The target is the flagellar secretion chaperone FliS from Spirochaetota.

Target sequence: MSDNKQAQSYLEMKVKTASPIQLVLMLYDKAIVCLSTAIELLNKKSLKFDAINNNVIRAQDIVSELMLSLDFDQGGQIAQNLFAIYDYCMQQMIDGNIKKDPEMLKVVLNILTDLRAAWAEVEKKNSSMKPANSNNSDGSSINFKV

Starting binder: MSEAEEKARMFQLEPLAAAIFLPKQIKKMPPDVRRKGYKKLAEDLEGFIEIIKSRDVSSEIGKEQREEAIDQAEEIIDEIEDKLEELDQ

Here is the predicted structure of the unmutated complex.
Amino acid sequence: MSDNKQAQSYLEMKVKTASPIQLVLMLYDKAIVCLSTAIELLNKKSLKFDAINNNVIRAQDIVSELMLSLDFDQGGQIAQNLFAIYDYCMQQMIDGNIKKDPEMLKVVLNILTDLRAAWAEVEKKNSSMKPANSNNSDGSSINFKV
Amino acid sequence: MSEAEEKARMFQLEPLAAAIFLPKQIKKMPPDVRRKGYKKLAEDLEGFIEIIKSRDVSSEIGKEQREEAIDQAEEIIDEIEDKLEELDQ
């Protein structure tokens, strides 16, 4: 059976229907999983250096995309501060991968986990946006748009 | 990263996430640095509010997204001001 095809079809549907914030959360989750995997392999003294390297590079690619997506005209100084945080994360991942130092990768993992939690707070507040007279208490299915 | 993911960031809400994250980092600093950090963050968030208020937004969905972003930014500013008051104890 095509279990891999079903999983890939499900992921494609989620991306096409995800809100902007949910897409960011998915990027954070992927980067966190990649870093966690690399750290776990390093802590076990694994000799799977290709797997360690590929996971760190994947996390670097995701953080690079987050950096490129920043809008400095709209975000002003706060966007610049966030860029500096991502740049620090990139430096720690590059150096940590070269040195095979899981503690440098863990610093990045902790930062991304805290940022993910902050984004989840933003998502919760956005999901409370509803038409003025809408009641969500009982029996009524309300389609959330936006 | 896909083109669809980039387009899904139509209203850049990264400043809100950063404004929730940054106080955790500022809290680790000495009190004088904490005060300056909180005050600067509140000022930067006020600047963000002014920027998005000045955007030309014609769609009802975009107007609602802007209003929600402003409401969240104002809540975060209030929380930062509470932290400043705690430092003044």
């Amino acid at each position: 059976m095509s279990d891999n095809k079903q999983a890939q079809s499900y992921l494609e549907m989620k991306v096409k229907t995800a809100s902007p914030i949910q897409l960011v959360l998915m990027l954070y989750d992927k980067a966190i999983v990649c870093l966690s995997t690399a750290i776990e392999l390093l802590n076990k003294k694994s000799l799977k250096f290709d797997a360690i390297n590929n996971n760190v590079i994947r996390a670097q690619d995701i953080v690079s995309e987050l950096m490129l997506s920043l809008d400095f005209d709209q975000g002003g100084q706060i966007a610049q501060n966030l860029f500096a945080i991502y740049d620090y994360c990139m430096q720690q991942m590059i150096d940590g991968n070269i040195k095979k130092d899981p503690e440098m990768l863990k610093v990045v993992l902790n930062i991304l986990t805290d940022l993910r939690a902050a984004w989840a707070e933003v998502e919760k507040k956005n999901s409370s946006m509803k038409p003025a007279n809408s009641n969500n208490s009982d029996g009524s299915s309300i389609n959330f748009k936006v | 990263m896909s083109e669809a993911e980039e387009k899904a960031r139509m209203f850049q809400l990264e400043p809100l996430a950063a404004a929730i994250f940054l106080p955790k980092q500022i809290k680790k600093m000495p009190p004088d640095v904490r005060r300056k950090g909180y005050k600067k963050l509140a000022e930067d968030l006020e600047g963000f509010i002014e920027i998005i208020k000045s955007r030309d937004v014609s769609s009802e969905i975009g107007k609602e997204q802007r209003e929600e972003a402003i409401d969240q930014a104002e809540e975060i500013i209030d929380e930062i001001e509470d932290k400043l008051e705690e430092l003044d104890q």

Every structure and outcome here was computed by a prediction model, with nothing measured in the lab.

The first step modified the binder through I61→V, and its predicted affinity held about steady. This helix 4 position made no steady contact with the target as either isoleucine or valine, which may be why losing a methyl group mattered little. The starting design remained the baseline.

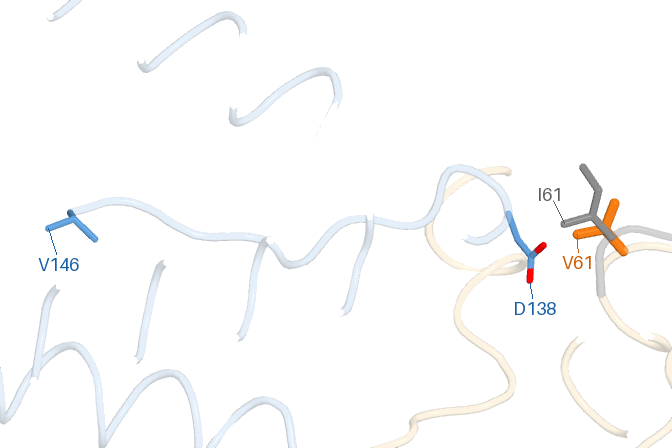
I61→V with target D138 and V146, showing the old side chain in gray, the new one in orange and target residues in blue. These views use one predicted model apiece and draw its polar contacts as dashes; the discussion ignores those that don't recur across predictions.

The predicted effect of Q12→N on binding was a large improvement. In the loop before helix 2, Q12 had rested against target Q74 and made a backbone hydrogen bond to it. The shorter asparagine kept the packing but lost the bond. As the binder shifted, its Q65 reached target M129 and its L13 left target I21. These contacts did not readily explain so large a gain. The N12 design became the baseline.

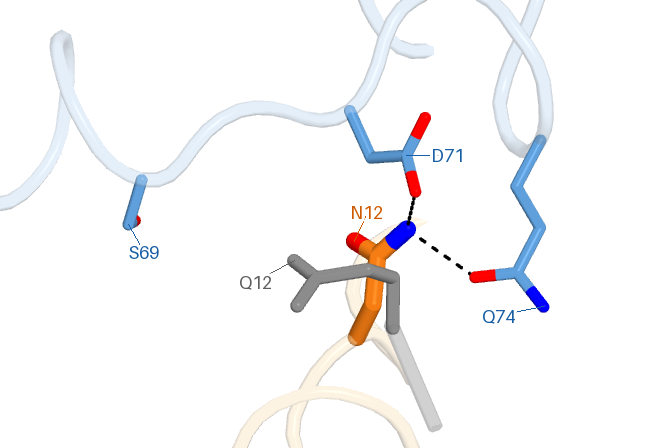
Q12→N with target S69, D71 and Q74.

In silico, K24→R lowered affinity for the target. The lysine, on helix 2, had packed against target D114, whereas arginine only grazed it. The positive charge was preserved, so the broader guanidinium group may simply have fitted less well. The edit was dropped.

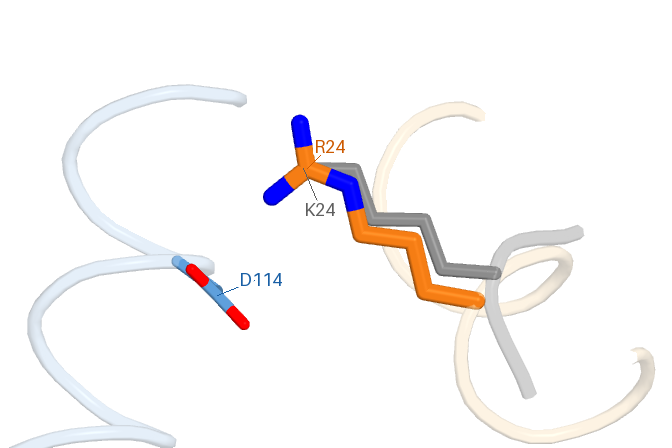
K24→R beside target D114.

Carrying L13→F, L22→F and D71→A, the binder was predicted to interact far more weakly than the baseline. Its loop residue L13 had touched target W119, V122, N126 and M129, but phenylalanine kept only W119 and V122. On helix 2, F22 added target I85 to the leucine's contact with target N81. Binder position 71, on helix 4, had no steady partner either way. The loss could not be pinned on one edit, and none was kept.

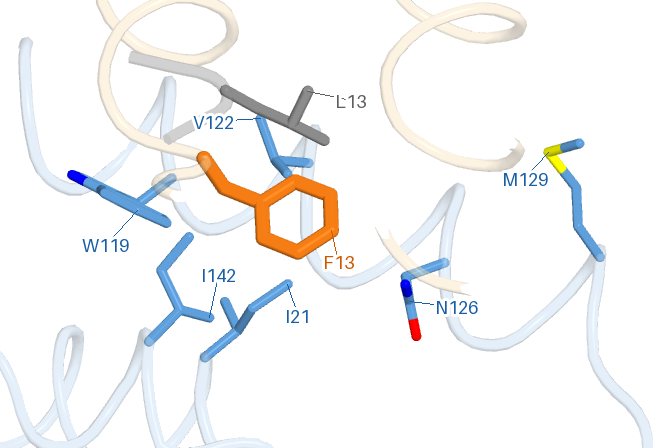
L13→F with target I21, W119, V122, N126, M129 and I142.

Adding L13→F alone was expected to make binding much weaker. The ring reached target I21 and stayed on W119 and V122, but gave up N126 and M129. Binder Q65 also lost target M129, as in the previous step. A rigid aromatic ring probably displaced the binder where leucine had fitted, and this edit was enough to cause a large drop. L13 stayed.

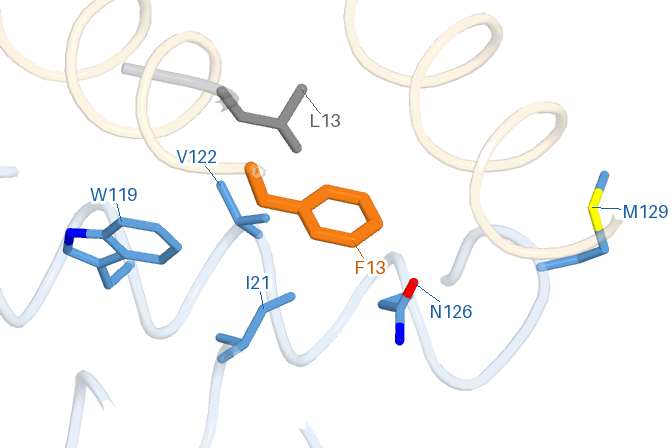
L13→F with target I21, W119, V122, N126 and M129.

With E14→D, I20→P and E68→D, predicted affinity decreased sharply, and the model could not place the binder reliably. On helix 2, E14 had lain against target L70, L82 and W119, and I20 against target A118 and E121. On helix 4, E68 had hydrogen-bonded to target S127 and S128. Proline within a helix was a natural suspect, since it lacks the backbone NH that a helix needs, but shortening either acid could also have contributed. The baseline stood.

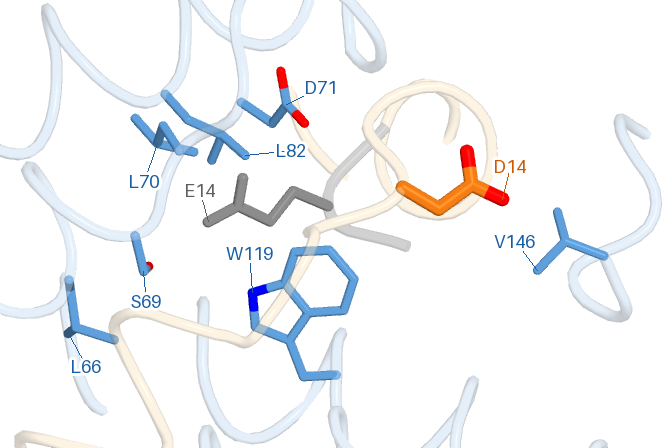
E14→D with target L66, S69, L70, D71, L82, W119 and V146.

The next step combined L13→F, K39→E and E68→D, and computed affinity fell steeply. F13 again lacked the leucine's contact with target M129. D68 touched that methionine but lost the glutamate's hydrogen bonds to target S127 and S128. The charge reversal at binder position 39, on helix 3, involved no steady target contact. Since L13→F had been so costly alone, the step said little about its companions, and all were discarded.

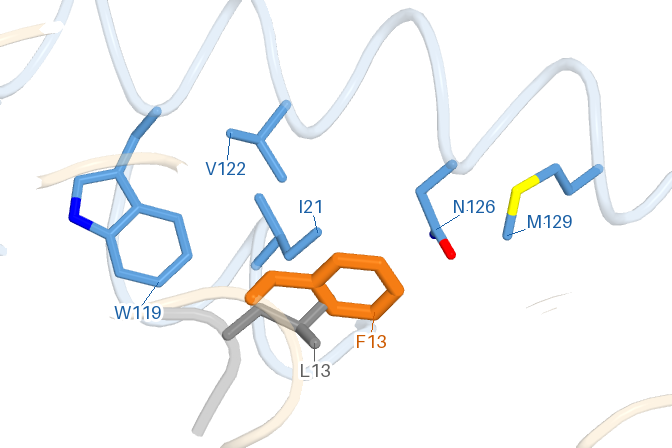
L13→F with target I21, W119, V122, N126 and M129.

Judged against the baseline, the effect of L22→N was a large reduction in predicted binding. The leucine had packed against target N81, and with asparagine no dependable binding arrangement emerged. Although its neighbour was polar, this position seemed to need a nonpolar side chain. Asparagine's poor helix propensity may have added to the cost. The edit was rejected.

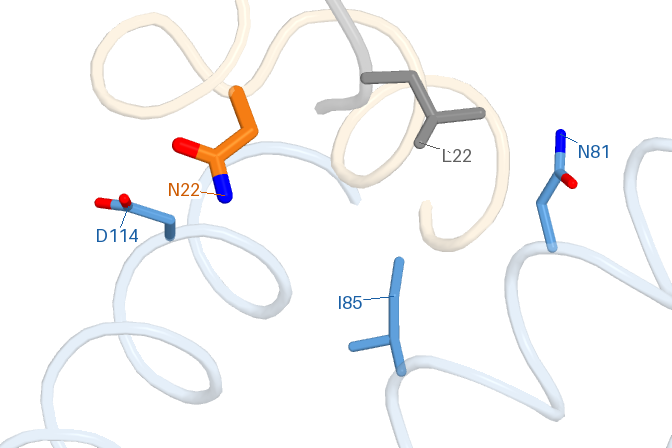
L22→N laid onto the earlier design's pose, with target N81, I85 and D114.

In the model, F11→E, A17→E and L41→I greatly lowered affinity and left the binder's placement uncertain. Its loop residue F11 had only brushed target M129, while L41, on helix 3, had packed against target I78. A17, on helix 2, had sat against target A118 and W119. Forcing a long, charged side chain into that alanine's space was a plausible cause, though it was never tried alone. Nothing was carried forward.

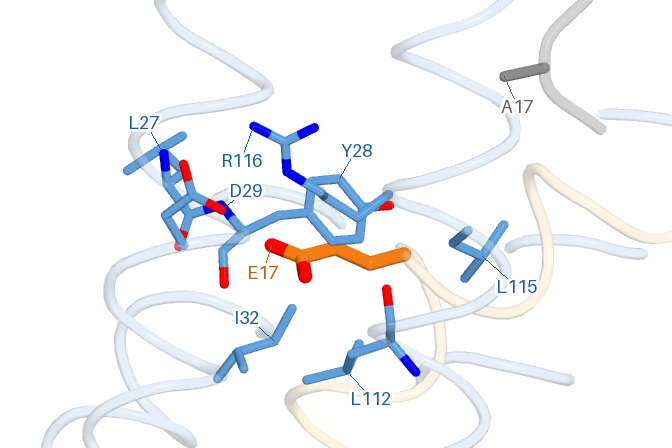
A17→E laid onto the earlier design's pose, with target L27, Y28, D29, I32, L112, L115 and R116.

With F11→Y, E14→R and E64→K, the binder's modelled interaction was far weaker than the baseline's, and no reliable complex formed. Tyrosine added a hydroxyl to the loop, and the other edits reversed charges: binder E14 had lain against target L70, L82 and W119, and binder E64 against target S128. Arginine may have been hard to accommodate on that hydrophobic patch, but the effects could not be separated. The baseline was unchanged.

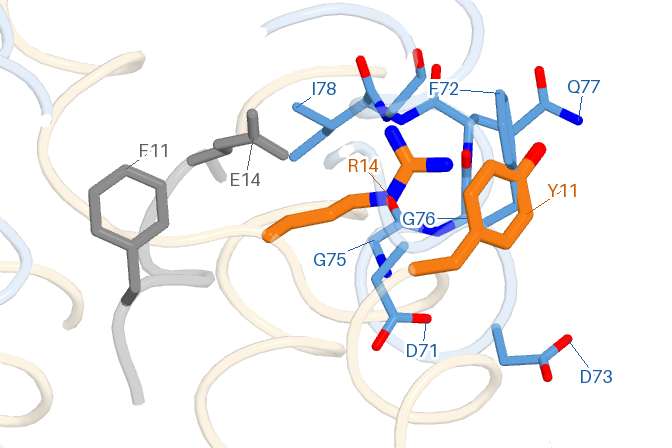
E14→R and F11→Y laid onto the earlier design's pose, with target D71, F72, D73, G75, G76, Q77, I78 and A79.

Adding L22→F, E68→D and Q72→I was predicted to make binding tighter. F22 spanned target N81 and I85, offering the isoleucine a broad nonpolar face. On helix 4, D68 traded hydrogen bonds with target S127 and S128 for a salt bridge with target K130. I72 gave up the glutamine's hydrogen bonds to target E121 and N126 and nestled against target K125, N126 and M129, where the lysine's carbon chain and the methionine could suit a hydrophobic partner. In the shifted complex, binder N12 and E14 both hydrogen-bonded to target S69.

No edit could claim the gain alone, but together they formed the new baseline. L22→F and E68→D had both appeared in losing combinations, a reminder that a group's result need not apply to each member.

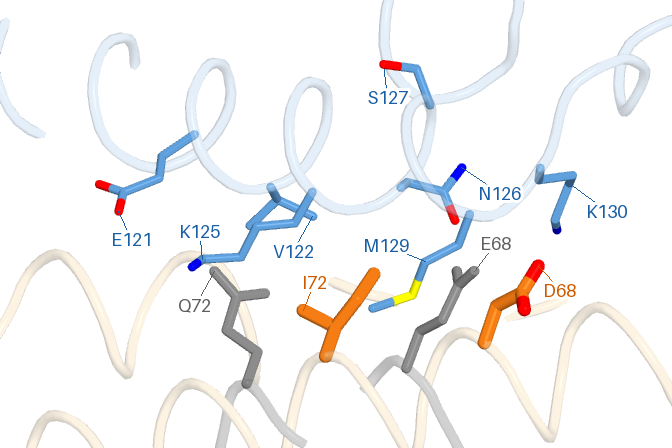
E68→D and Q72→I with target E121, V122, K125, N126, S127, M129 and K130.

With R9→Q, F21→L and I51→L in place, expected affinity decreased greatly. From helix 2, F21 had reached target I85, I111, D114 and L115, and the smaller leucine lost both isoleucines. Position 9, on helix 1, lost a faint contact with target D71, while L51, on helix 3, stayed against target Q74. The reduced hydrophobic packing at position 21 looked the likeliest cause. The edits were set aside.

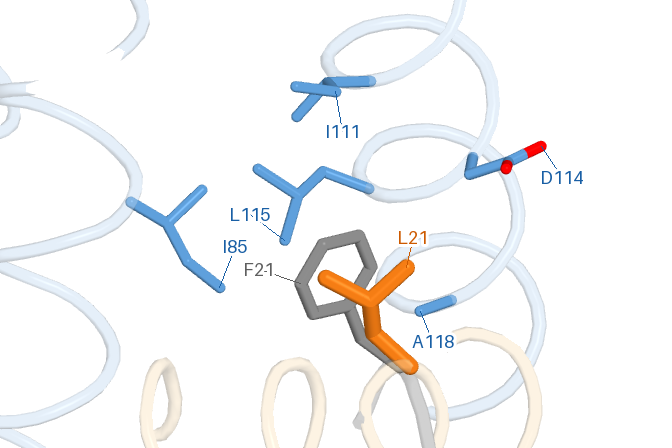
F21→L with target I85, I111, D114, L115 and A118.

The binder was next modified through M10→I, D44→F and I76→E, and its predicted affinity plunged, leaving no trustworthy placement. Its loop residue M10 had touched target N143, D44 on helix 3 had met target Q77 and I78, and I76 on helix 4 had packed against target K125. A ring beside an isoleucine and an acid beside a lysine both sounded reasonable, yet this combination did not deliver, and the contacts could not say why. The baseline held.

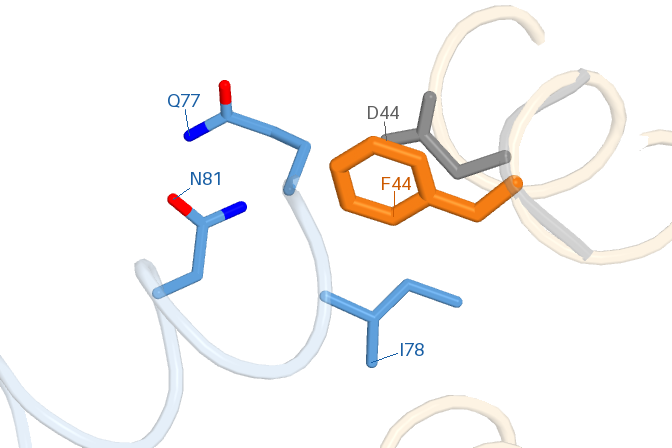
D44→F laid onto the earlier design's pose, with target Q77, I78 and N81.

The computed effect of F11→Y, F22→Q and I72→V was a large reduction in binding, again without a dependable complex. Binder F11 had made a backbone-to-backbone hydrogen bond with target N143, something tyrosine could in principle keep. Valine offered less surface to target K125, N126 and M129. Glutamine put a polar amide beside target N81 and I85, echoing L22→N, though here it was not isolated. None was retained.

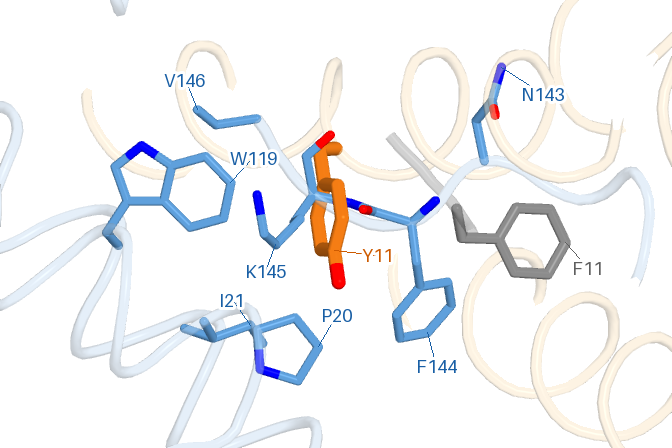
F11→Y laid onto the earlier design's pose, with target P20, I21, W119, N143, F144, K145 and V146.

In silico, R9→Y left affinity essentially unaltered. The arginine on helix 1 had just skimmed target D71, whereas tyrosine packed against target P20 and V24. That new nonpolar contact brought no clear benefit, perhaps because it lay at the edge of the interface. The baseline kept R9.

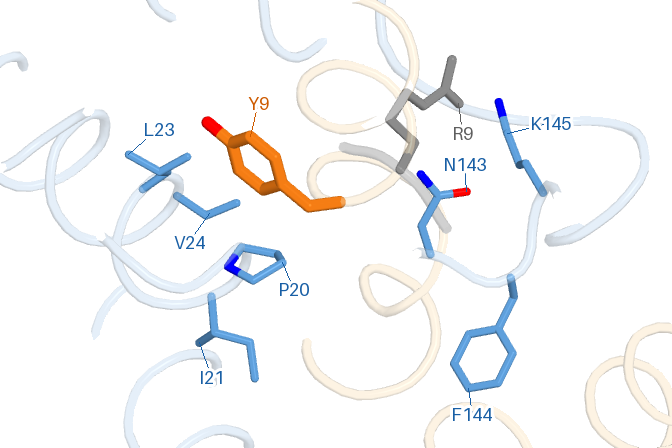
R9→Y with target P20, I21, L23, V24, N143, F144 and K145.

Carrying A8→D, the binder roughly matched the baseline in predicted binding. Neither residue at this helix 1 position held a target contact, which probably explained why the charge was tolerated. Binder E14 lost its hydrogen bond to target S69 at little apparent cost. The edit was not adopted.

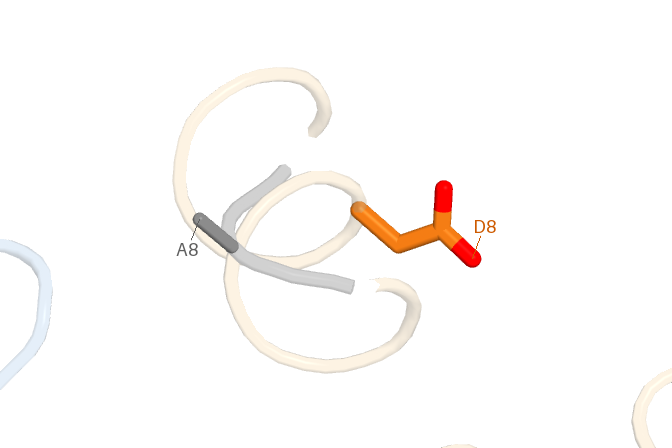
A8→D with the old binder laid onto the new pose and no target residue close enough to draw.

Adding F21→L, I52→V and S59→E was expected to weaken binding greatly. L21 again failed to reach target I85 and I111. On helix 3, V52 scarcely met target Q74, where isoleucine had packed, and loop position 59 had no steady partner before or after. A repeat of the drop with different companions strengthened the case against F21→L without proving it. The baseline stayed.

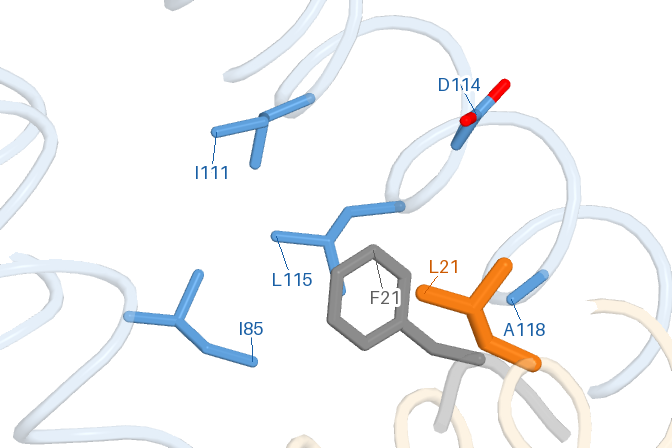
F21→L with target I85, I111, D114, L115 and A118.

The best design overall carried Q12→N, L22→F, E68→D and Q72→I. Its interface was modelled with confidence, and it was predicted to bind far better than the start.

Final binder: MSEAEEKARMFNLEPLAAAIFFPKQIKKMPPDVRRKGYKKLAEDLEGFIEIIKSRDVSSEIGKEQREDAIDIAEEIIDEIEDKLEELDQ

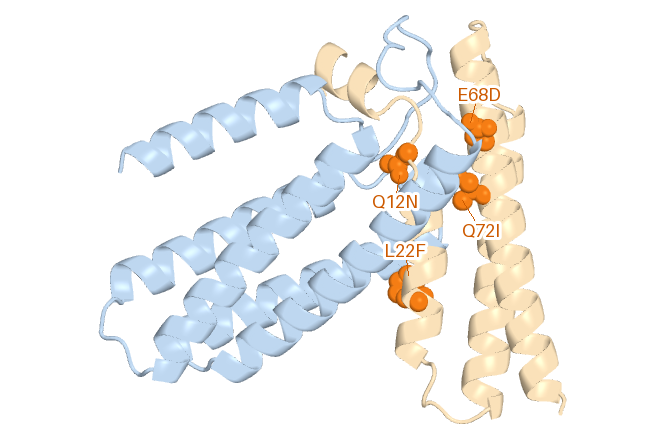
The final complex, with the target pale blue, the binder pale orange and side chains that differ from the start as orange spheres.

The predictions favored a closely fitted, largely hydrophobic core on binder helix 2 and the loop before it. That meant leucine at 13 against target I21 and W119, a small residue at 17 against target A118 and W119, and probably phenylalanine at 21 to reach target I85 and I111. Position 22 suited a nonpolar side chain, leucine or phenylalanine, by target N81.

Around that core, the favored design had asparagine at 12 and glutamate at 14 near target S69, with helix 3 covering target Q74 and I78. Helix 4 paired nonpolar I72 and I76 with the target's K125 region, and added salt bridges from D68 to target K130 and from E75 and E79 to target K125. Binder positions 8, 9 and 61 tolerated single edits but gained nothing.

The clearest things to avoid were phenylalanine at 13, asparagine at 22 and, less severely, arginine at 24. On the weaker evidence of combined edits, the predictions also disfavored replacing E14, putting a charge at 17 or proline at 20, and shrinking F21.